# Supplementary Note: Interface Mutations in a Minibinder Against an Actinomycetota Monooxygenase

## Starting design

The target was a monooxygenase from Actinomycetota, possibly a single domain of a longer protein. The binder was a 94-residue minibinder of helices, strands and loops.

Target sequence: MSARVSRSVVGIEMMAGEEADAIVAAVLQDVPDASVVPMPGLVLLDVPDRMVIHASAVSEHLGRDWDSRDLNQVVSAYRGYFSRWDDEQVVLSWDPDDQGDASHV

Starting binder sequence: SRRRERLIEEYARLLKRRYRVVRPRFPGRPHLKVSSPGAEVYFSFMGDRPDPGTPSAPGVVGINLNLIEALIRDPRLRREYFTEQIRRAAREAR

The two are predicted to dock like this:
């Protein structure tokens, strides 16, 4: 018998709008198969294992600078652990040591 | 905060109408354990600030209280919102 398989989905639920659309687009760049479910007033974004939101990608899609702290004004619910939340990346996973994508500096 | 605790107690009373609700006494989190046949969900309520260090685990749903209170003002719709959160968490835990 192989190792146990667990679907470790992480997800955020966001207030529908321009910022949520930019965040969805930014995540889809890295995970084209992310689950995106629109609902009245909300959008649900789920990915397997981990979600990395690159602030530069969000800003590009939004057409202006996005402050990652503004995510707290948009996210209404989440499933995962925010292992990194700085001006470059917001990371949601089940590993508290997950520092996101390798630094590109 | 005192406001967050009051709201959590209000939501606990609301959910007890349909679910078994317990306040876990662990430091920090989670704030509510909610169960029904086939589902067990823990809620961790976030409120007033970005909090990247808030621990979570499978079966735990983080809720942004300030945003939910602002977006959903009708108490009936709030109850429906939490019911849907429980249903989603139950589907994903299976």
């Amino acid at each position: 018998m192989s190792a146990r398989v667990s679907r470790s989905v992480v997800g955020i639920e966001m207030m529908a709008g321009e910022e949520a659309d930019a965040i969805v687009a930014a995540v889809l760049q890295d995970v084209p198969d992310a689950s995106v479910v629109p609902m009245p007033g909300l959008v649900l974004l789920d990915v397997p294992d981990r979600m990395v939101i690159h602030a530069s990608a969000v800003s590009e899609h939004l057409g202006r600078d996005w402050d990652s702290r503004d995510l707290n004004q948009v996210v209404s619910a989440y499933r995962g652990y925010f292992s990194r939340w700085d001006d470059e990346q917001v990371v949601l996973s089940w590993d508290p040591d997950d520092q996101g994508d390798a630094s590109h500096v | 905060s005192r406001r967050r605790e009051r709201l959590i107690e209000e939501y606990a009373r609301l959910l007890k109408r349909r679910y078994r609700v317990v306040r876990p006494r662990f430091p920090g989190r989670p704030h509510l354990k909610v169960s029904s046949p086939g589902a067990e969900v823990y809620f961790s309520f976030m409120g007033d600030r970005p909090d990247p260090g808030t621990p979570s685990a499978p079966g735990v749903v983080g809720i942004n209280l300030n945003l939910i209170e602002a977006l959903i003002r009708d108490p009936r719709l709030r109850r429906e919102y939490f019911t849907e959160q429980i249903r989603r968490a139950a589907r994903e835990a299976r």

Nothing here was tested at the bench: the structures and the effects on binding are all model predictions. The starting design had no reliably predicted placement on the target, so no contact could be assigned to its residues. It served as the first reference, and each mutant was compared with the best design up to that point.

## P50->L and G62->V

This mutant combined P50->L, in a loop, with G62->V, in strand 4. It was probably a worse binder than the reference, by prediction. Neither the old nor the new residues had a trustworthy position against the target, so the contacts offer no explanation. The starting design remained the reference.

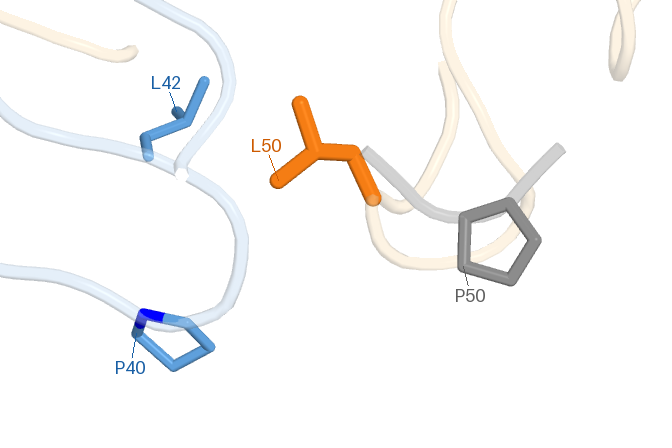
Close-up of P50->L, with the old side chain in gray, the new one in orange and target residues P40 and L42 in blue. Throughout, dashed lines are the polar contacts of just the one model drawn; a bond that most other predictions lack is treated as absent in the text.

## M46->Y, P50->D, N64->L and I68->V

The mutations were M46->Y in strand 3, P50->D in the loop, N64->L in strand 4 and I68->V in helix 2. Relative to the reference, the mutant was predicted to bind worse. Again no placement was reliable before or after, and four simultaneous changes cannot be separated. The reference did not change.

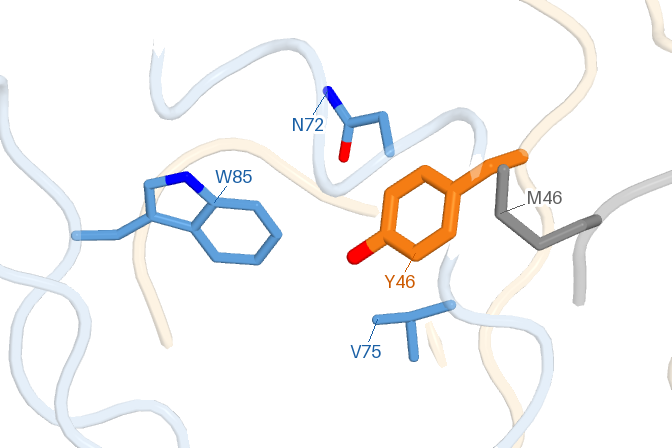
Close-up of M46->Y, with target residues N72, V75 and W85.

## V61->L and G62->Q

Both mutations were in strand 4: V61->L and G62->Q. With them in place, the binder was predicted to outperform the reference by a wide margin. The modelled complex now had a definite arrangement. L61 lay against target R79, while Q62 rested on target Y78 and paired with it backbone to backbone. The longer side chains may have given the strand more surface to hold, though the two contributions were not isolated. This mutant became the reference.

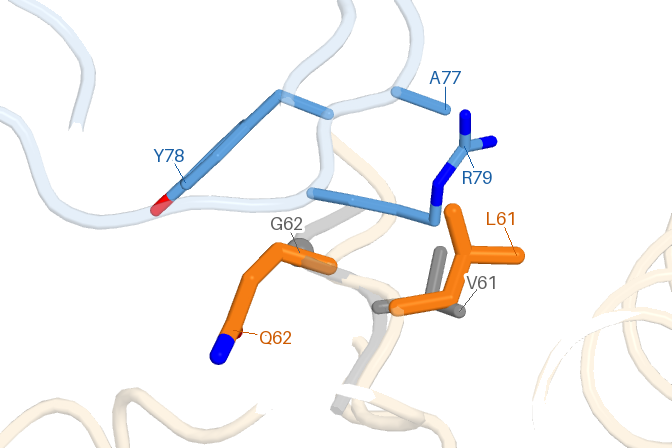
Close-up of V61->L and G62->Q, with target residues A77, Y78 and R79.

## L61->I, Q62->I, L67->S and Y81->L

Here L61->I and Q62->I altered strand 4, L67->S altered helix 2 and Y81->L altered helix 3. Under these mutations, the predicted affinity moved sharply downward. In the reference, L61 and Q62 held R79 and Y78, L67 covered target Q73, V74 and S76, and Y81 hydrogen-bonded to target E13. No reliable placement survived in the mutant. Losing a polar partner for E13 and a greasy side chain at 67 may have contributed, but the blame cannot be divided. The reference was kept.

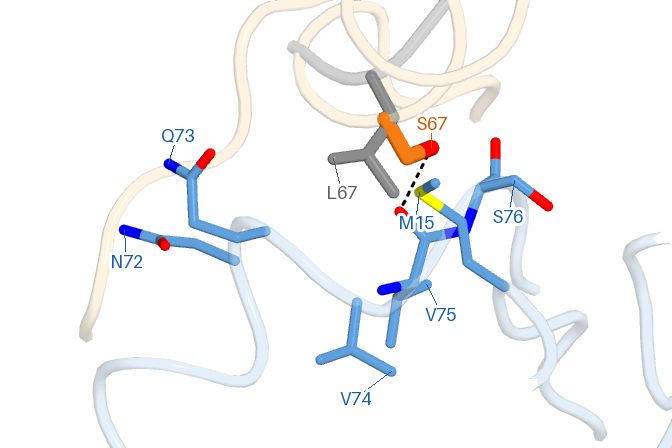
Close-up of L67->S, with target residues M15, N72, Q73, V74, V75 and S76.

## P50->N and P52->S

Both mutations fell in the same loop: P50->N and P52->S. Against the reference, the mutant was predicted to lose on affinity. P50 had rested on target F82 and W85, and P52 had grazed target Y81; neither replacement kept a lasting contact. Small polar side chains probably suited these aromatic neighbours less well than proline did. The reference stood.

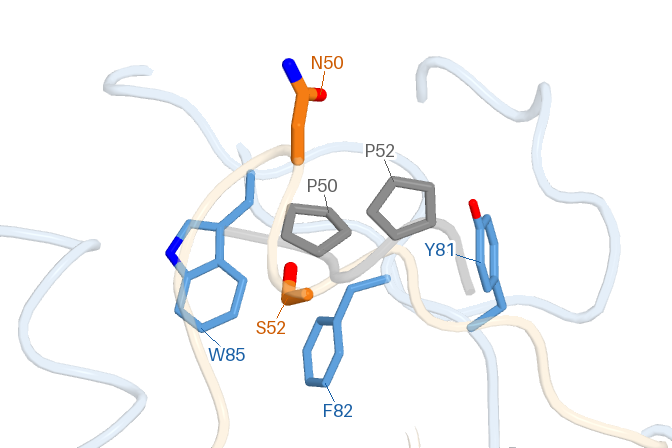
Close-up of P50->N and P52->S, with target residues Y81, F82 and W85.

## R49->K and L71->A

This mutant carried R49->K in the loop and L71->A in helix 2. With both in place, the binder plausibly bound the target about as well as the reference, according to the prediction. R49's slight contact with target W85 disappeared, whereas A71 still met target M15 and also reached L42. The pose shifted: M46 left target N72, V75 and F82, while P52 gained W85 and I68 gained S76. These gains and losses may have offset one another. The mutations were not carried forward.

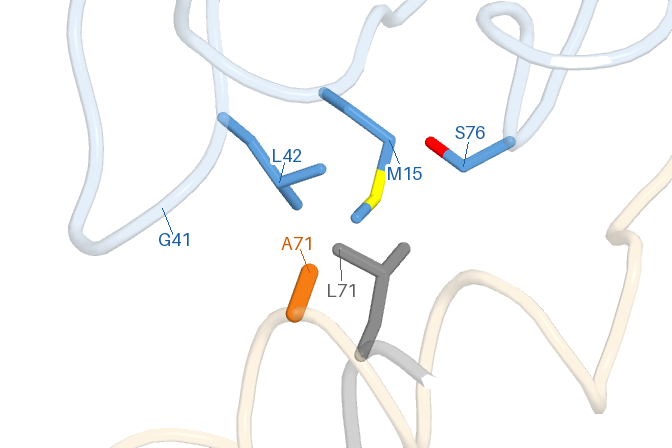
Close-up of L71->A, with target residues M15, G41, L42 and S76.

## E10->A and E80->L

The mutations were E10->A in helix 1 and E80->L in helix 3. The mutant was probably a better binder than the reference, as modelled. None of the four side chains, old or new, had a lasting contact with the target, so the interface does not explain the gain. Both mutations passed into the new reference.

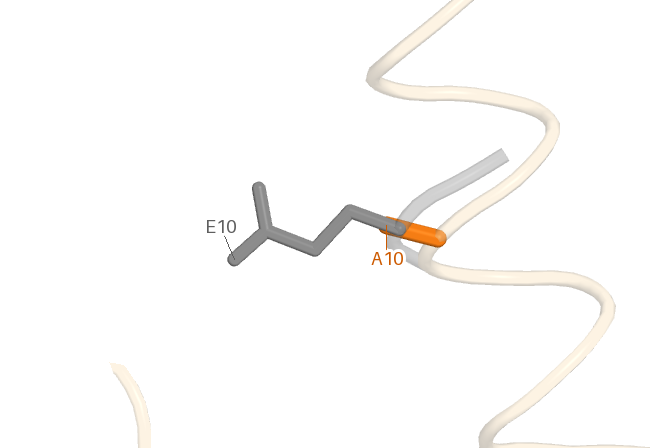
Close-up of E10->A, with no target residue near enough to be drawn.

## P50->Q and E92->Q

P50->Q changed the loop and E92->Q changed helix 3. Relative to the reference, this mutant was predicted to bind worse. P50 had covered target F82, R84 and W85; Q50 only grazed N72. E92 had formed a salt bridge with target R79, whereas Q92 hydrogen-bonded to R79 and D46 and rested on V9. An uncharged glutamine cannot replace that salt bridge, which may have mattered, but the loop also shifted and the two mutations were not separated. The reference was retained.

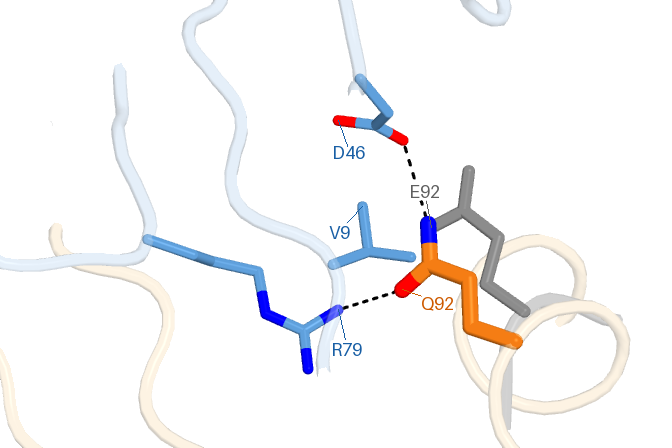
Close-up of E92->Q, with target residues V9, D46 and R79.

## L61->V and Y81->W

L61->V restored the original strand 4 residue, and Y81->W altered helix 3. With these mutations in place, the binder was predicted to outperform the reference. V61 still lay against R79. W81 kept the hydrogen bond to E13 and its packing there, and added target M39. The larger aromatic surface plausibly helped, although the loop also moved: M46 gave up N72, V75 and F82, while R49 and P50 took up N72 and P50 reached V75. This mutant became the reference.

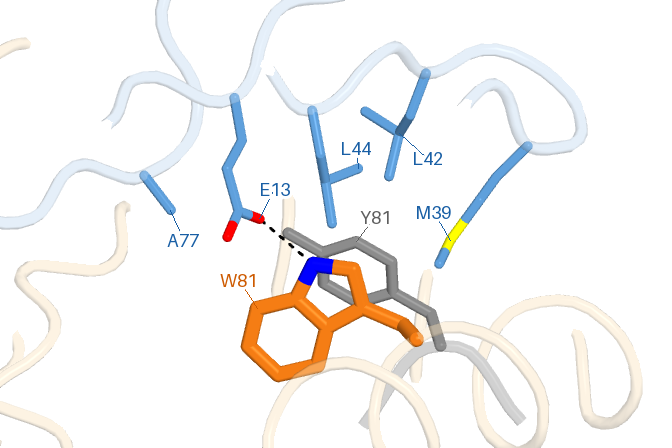
Close-up of Y81->W, with target residues E13, M39, L42, L44 and A77.

## L15->A and S56->P

This mutant joined L15->A, in helix 1, to S56->P, in a loop. Under these mutations, the predicted affinity moved downward. Position 15 had no lasting target contact in either form. S56 had brushed G80 and W94, and P56 sat more firmly on W94. The loop shifted again, with M46 regaining N72, V75 and F82 while R49 and P50 lost their contacts with N72 and V75. The added W94 contact did not account for the decline, which remains unexplained. The reference was unchanged.

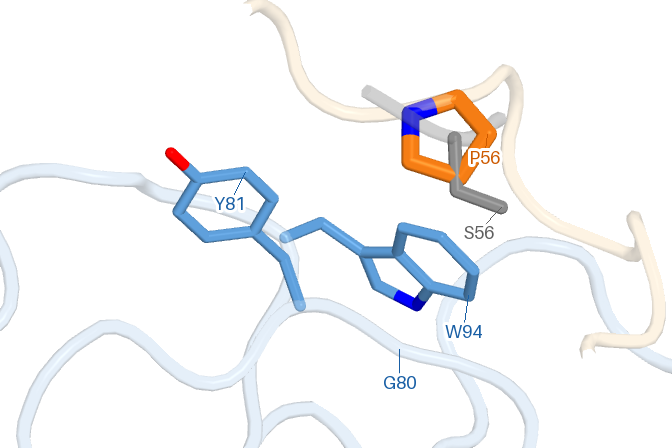
Close-up of S56->P, with target residues G80, Y81 and W94.

## D48->N and P55->F

Both mutations were in loops: D48->N and P55->F. Against the reference, the mutant was predicted to lose heavily on affinity. D48 had only a light contact with N72, and P55 an equally light one with Y81, yet the mutant had no reliable placement. Phenylalanine's greater bulk may have been hard to fit at 55, but D48->N was not ruled out as a cause. The reference stayed in place.

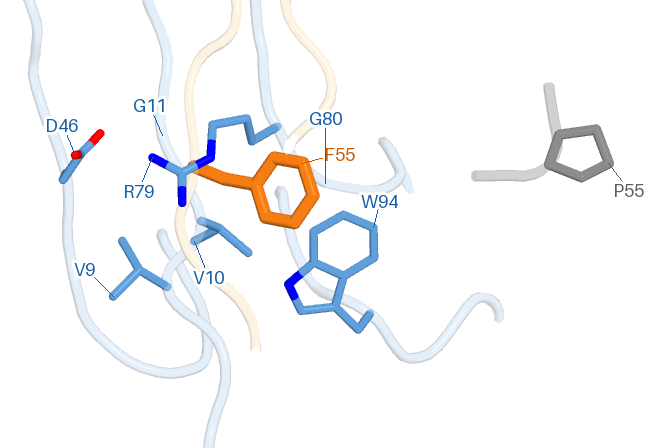
Close-up of P55->F, with target residues V9, V10, G11, D46, R79, G80 and W94.

## F26->I, M46->F, P50->V and I63->V

F26->I and P50->V were in loops, M46->F in strand 3 and I63->V in strand 4. With all four in place, the binder plausibly bound the target better than the reference, by prediction. F46 kept its contact with Y78. V50 still covered V75, Y78, F82 and W85, and its backbone formed a hydrogen bond to N72. Position 26 had no lasting contact, and V63 touched A77 more lightly than I63 had. P58 lost S8, and W81 lost its packing on E13. The new bond at 50 may have outweighed these losses, but no single mutation can be credited. This mutant became the reference.

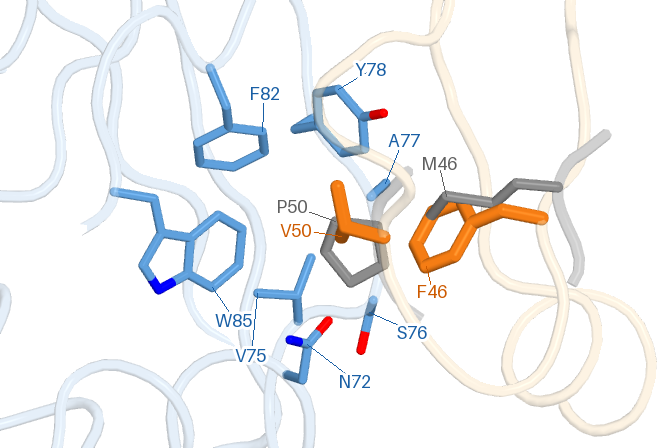
Close-up of M46->F and P50->V, with target residues N72, V75, S76, A77, Y78, F82 and W85.

## D48->T and E84->W

D48->T changed the loop and E84->W changed helix 3. This was probably a much worse binder than the reference, as modelled. T48 kept the faint contact with N72. E84 had rested on M39 and L44, but W84 held only M39. The pose also moved, costing V50 its bond to N72 and both L67 and L77 their contact with L42. Tryptophan's bulk may have forced that shift. The mutant was set aside.

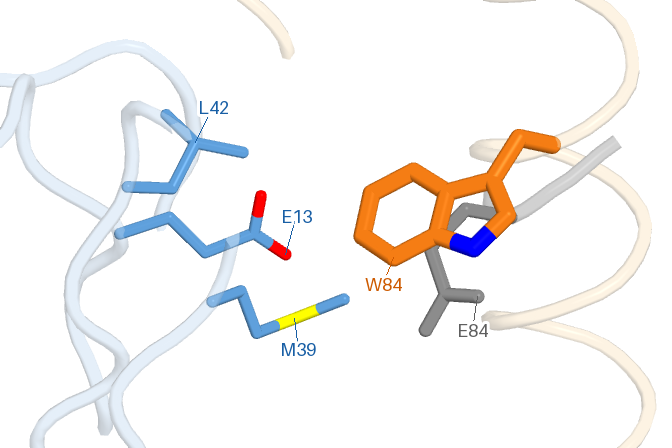
Close-up of E84->W, with target residues E13, M39 and L42.

## L67->H and L77->F

The mutations were L67->H in helix 2 and L77->F in helix 3. Relative to the reference, the mutant was predicted to bind worse. L67 had covered L42 and S76, but H67 kept only S76. L77 had covered M39 and L42, but F77 kept only L42. Histidine's greater polarity probably suited L42 poorly, though the two effects were not separated. The reference was kept.

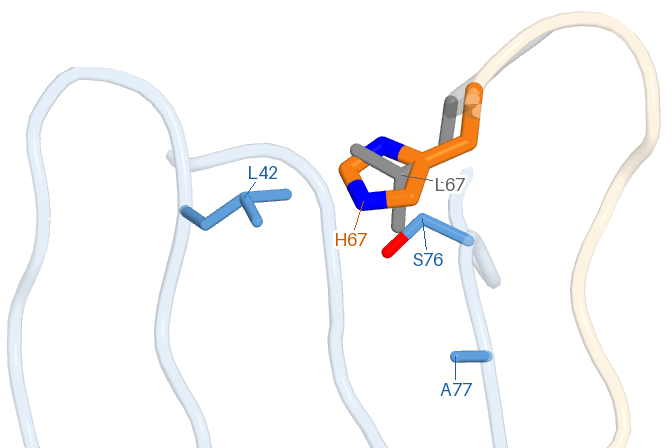
Close-up of L67->H, with target residues L42, S76 and A77.

## P55->L and L67->P

P55->L altered the loop and L67->P altered helix 2. With both in place, the binder was predicted to underperform the reference by a wide margin. P55's light contact with Y81 and L67's packing on L42 and S76 gave way to no reliable placement. Proline's smaller side chain may have covered L42 less well than leucine, but either mutation could have been responsible. The reference did not change.

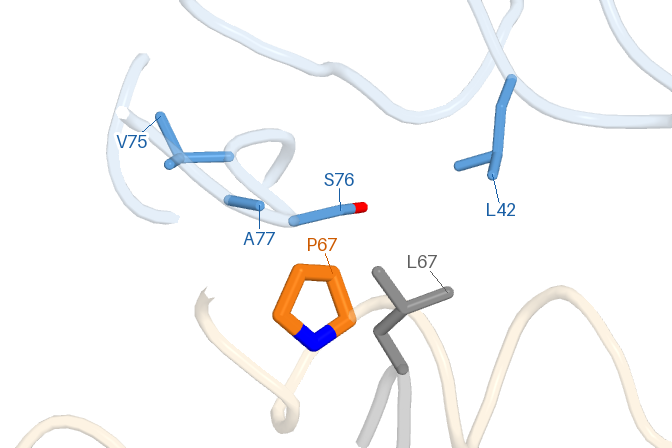
Close-up of L67->P, with target residues L42, V75, S76 and A77.

## D51->Y, P52->L, S56->F and R88->Y

D51->Y, P52->L and S56->F were loop mutations, and R88->Y was in helix 3. Under them, the predicted affinity moved sharply downward. D51 and P52 had made only light contacts, while the backbone of S56 hydrogen-bonded to Y81. R88 had formed a salt bridge with D46, despite sitting close to the like-charged R79. No reliable placement remained. Tyrosine could not supply the positive charge facing D46, a plausible part of the loss. The mutant was not carried forward.

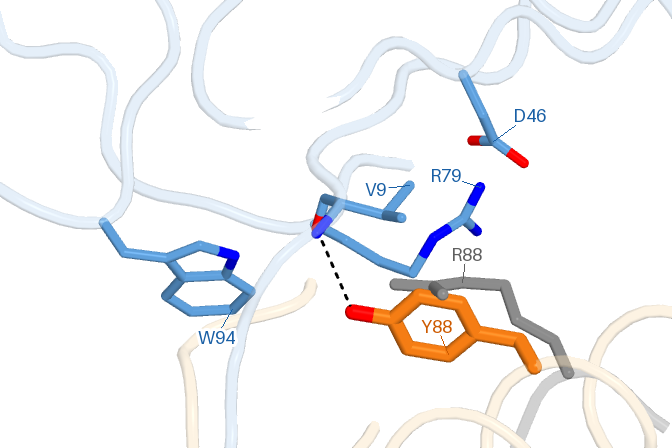
Close-up of R88->Y, with target residues V9, D46, R79 and W94.

## Final design

The best design overall was the mutant that introduced F26->I, M46->F, P50->V and I63->V on top of the earlier accepted mutations. It was predicted to bind far better than the starting design, with a confidently modelled interface.

Final binder sequence: SRRRERLIEAYARLLKRRYRVVRPRIPGRPHLKVSSPGAEVYFSFFGDRVDPGTPSAPGVVQVNLNLIEALIRDPRLRRLWFTEQIRRAAREAR

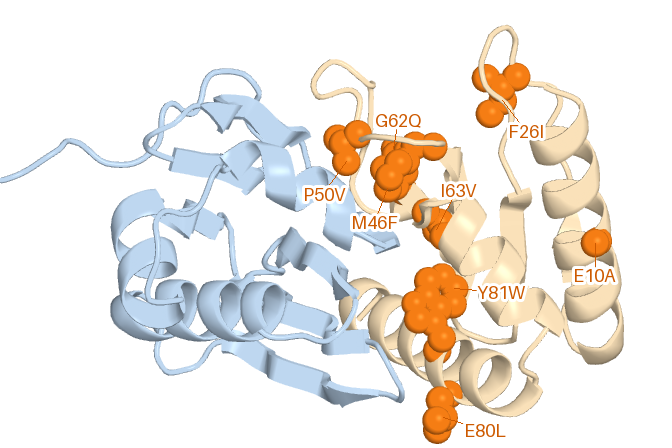
The whole final complex, with the target in pale blue, the binder in pale orange and the side chains that differ from the start as orange spheres.

## What this target wants from a binder

The predictions favored a strand that pairs with the target's edge. Binder Q62 and N64 formed backbone pairs with target Y78 and S76, while V61 covered R79. At 61, both leucine and valine were compatible with good predicted binding.

Beside that strand, position 50 favored a compact, nonpolar residue facing V75, Y78, F82 and W85. Proline and valine both served, whereas mutants with asparagine or glutamine there lost most of that contact and were predicted to be worse, always alongside another mutation. Phenylalanine at 46 suited Y78 in the final design, but its separate value was not shown.

On the helices, position 67 favored leucine against L42 and S76; mutants with serine, histidine or proline were all predicted to be worse, though never alone. L77 covered M39 and L42. At 81, an aromatic residue able to hydrogen-bond to E13 appeared useful, and tryptophan also covered M39. R88 offered a positive charge to D46, and E84 fitted beside M39 and L44.

The predictions advised against bulky replacements at 55 and 84, and against giving up the charge at 88, although each of these warnings comes from combined mutations. Contacts alone were not a sufficient guide: E10->A with E80->L was predicted to help without touching the target at the time, and L80 met P40 only in later modelling.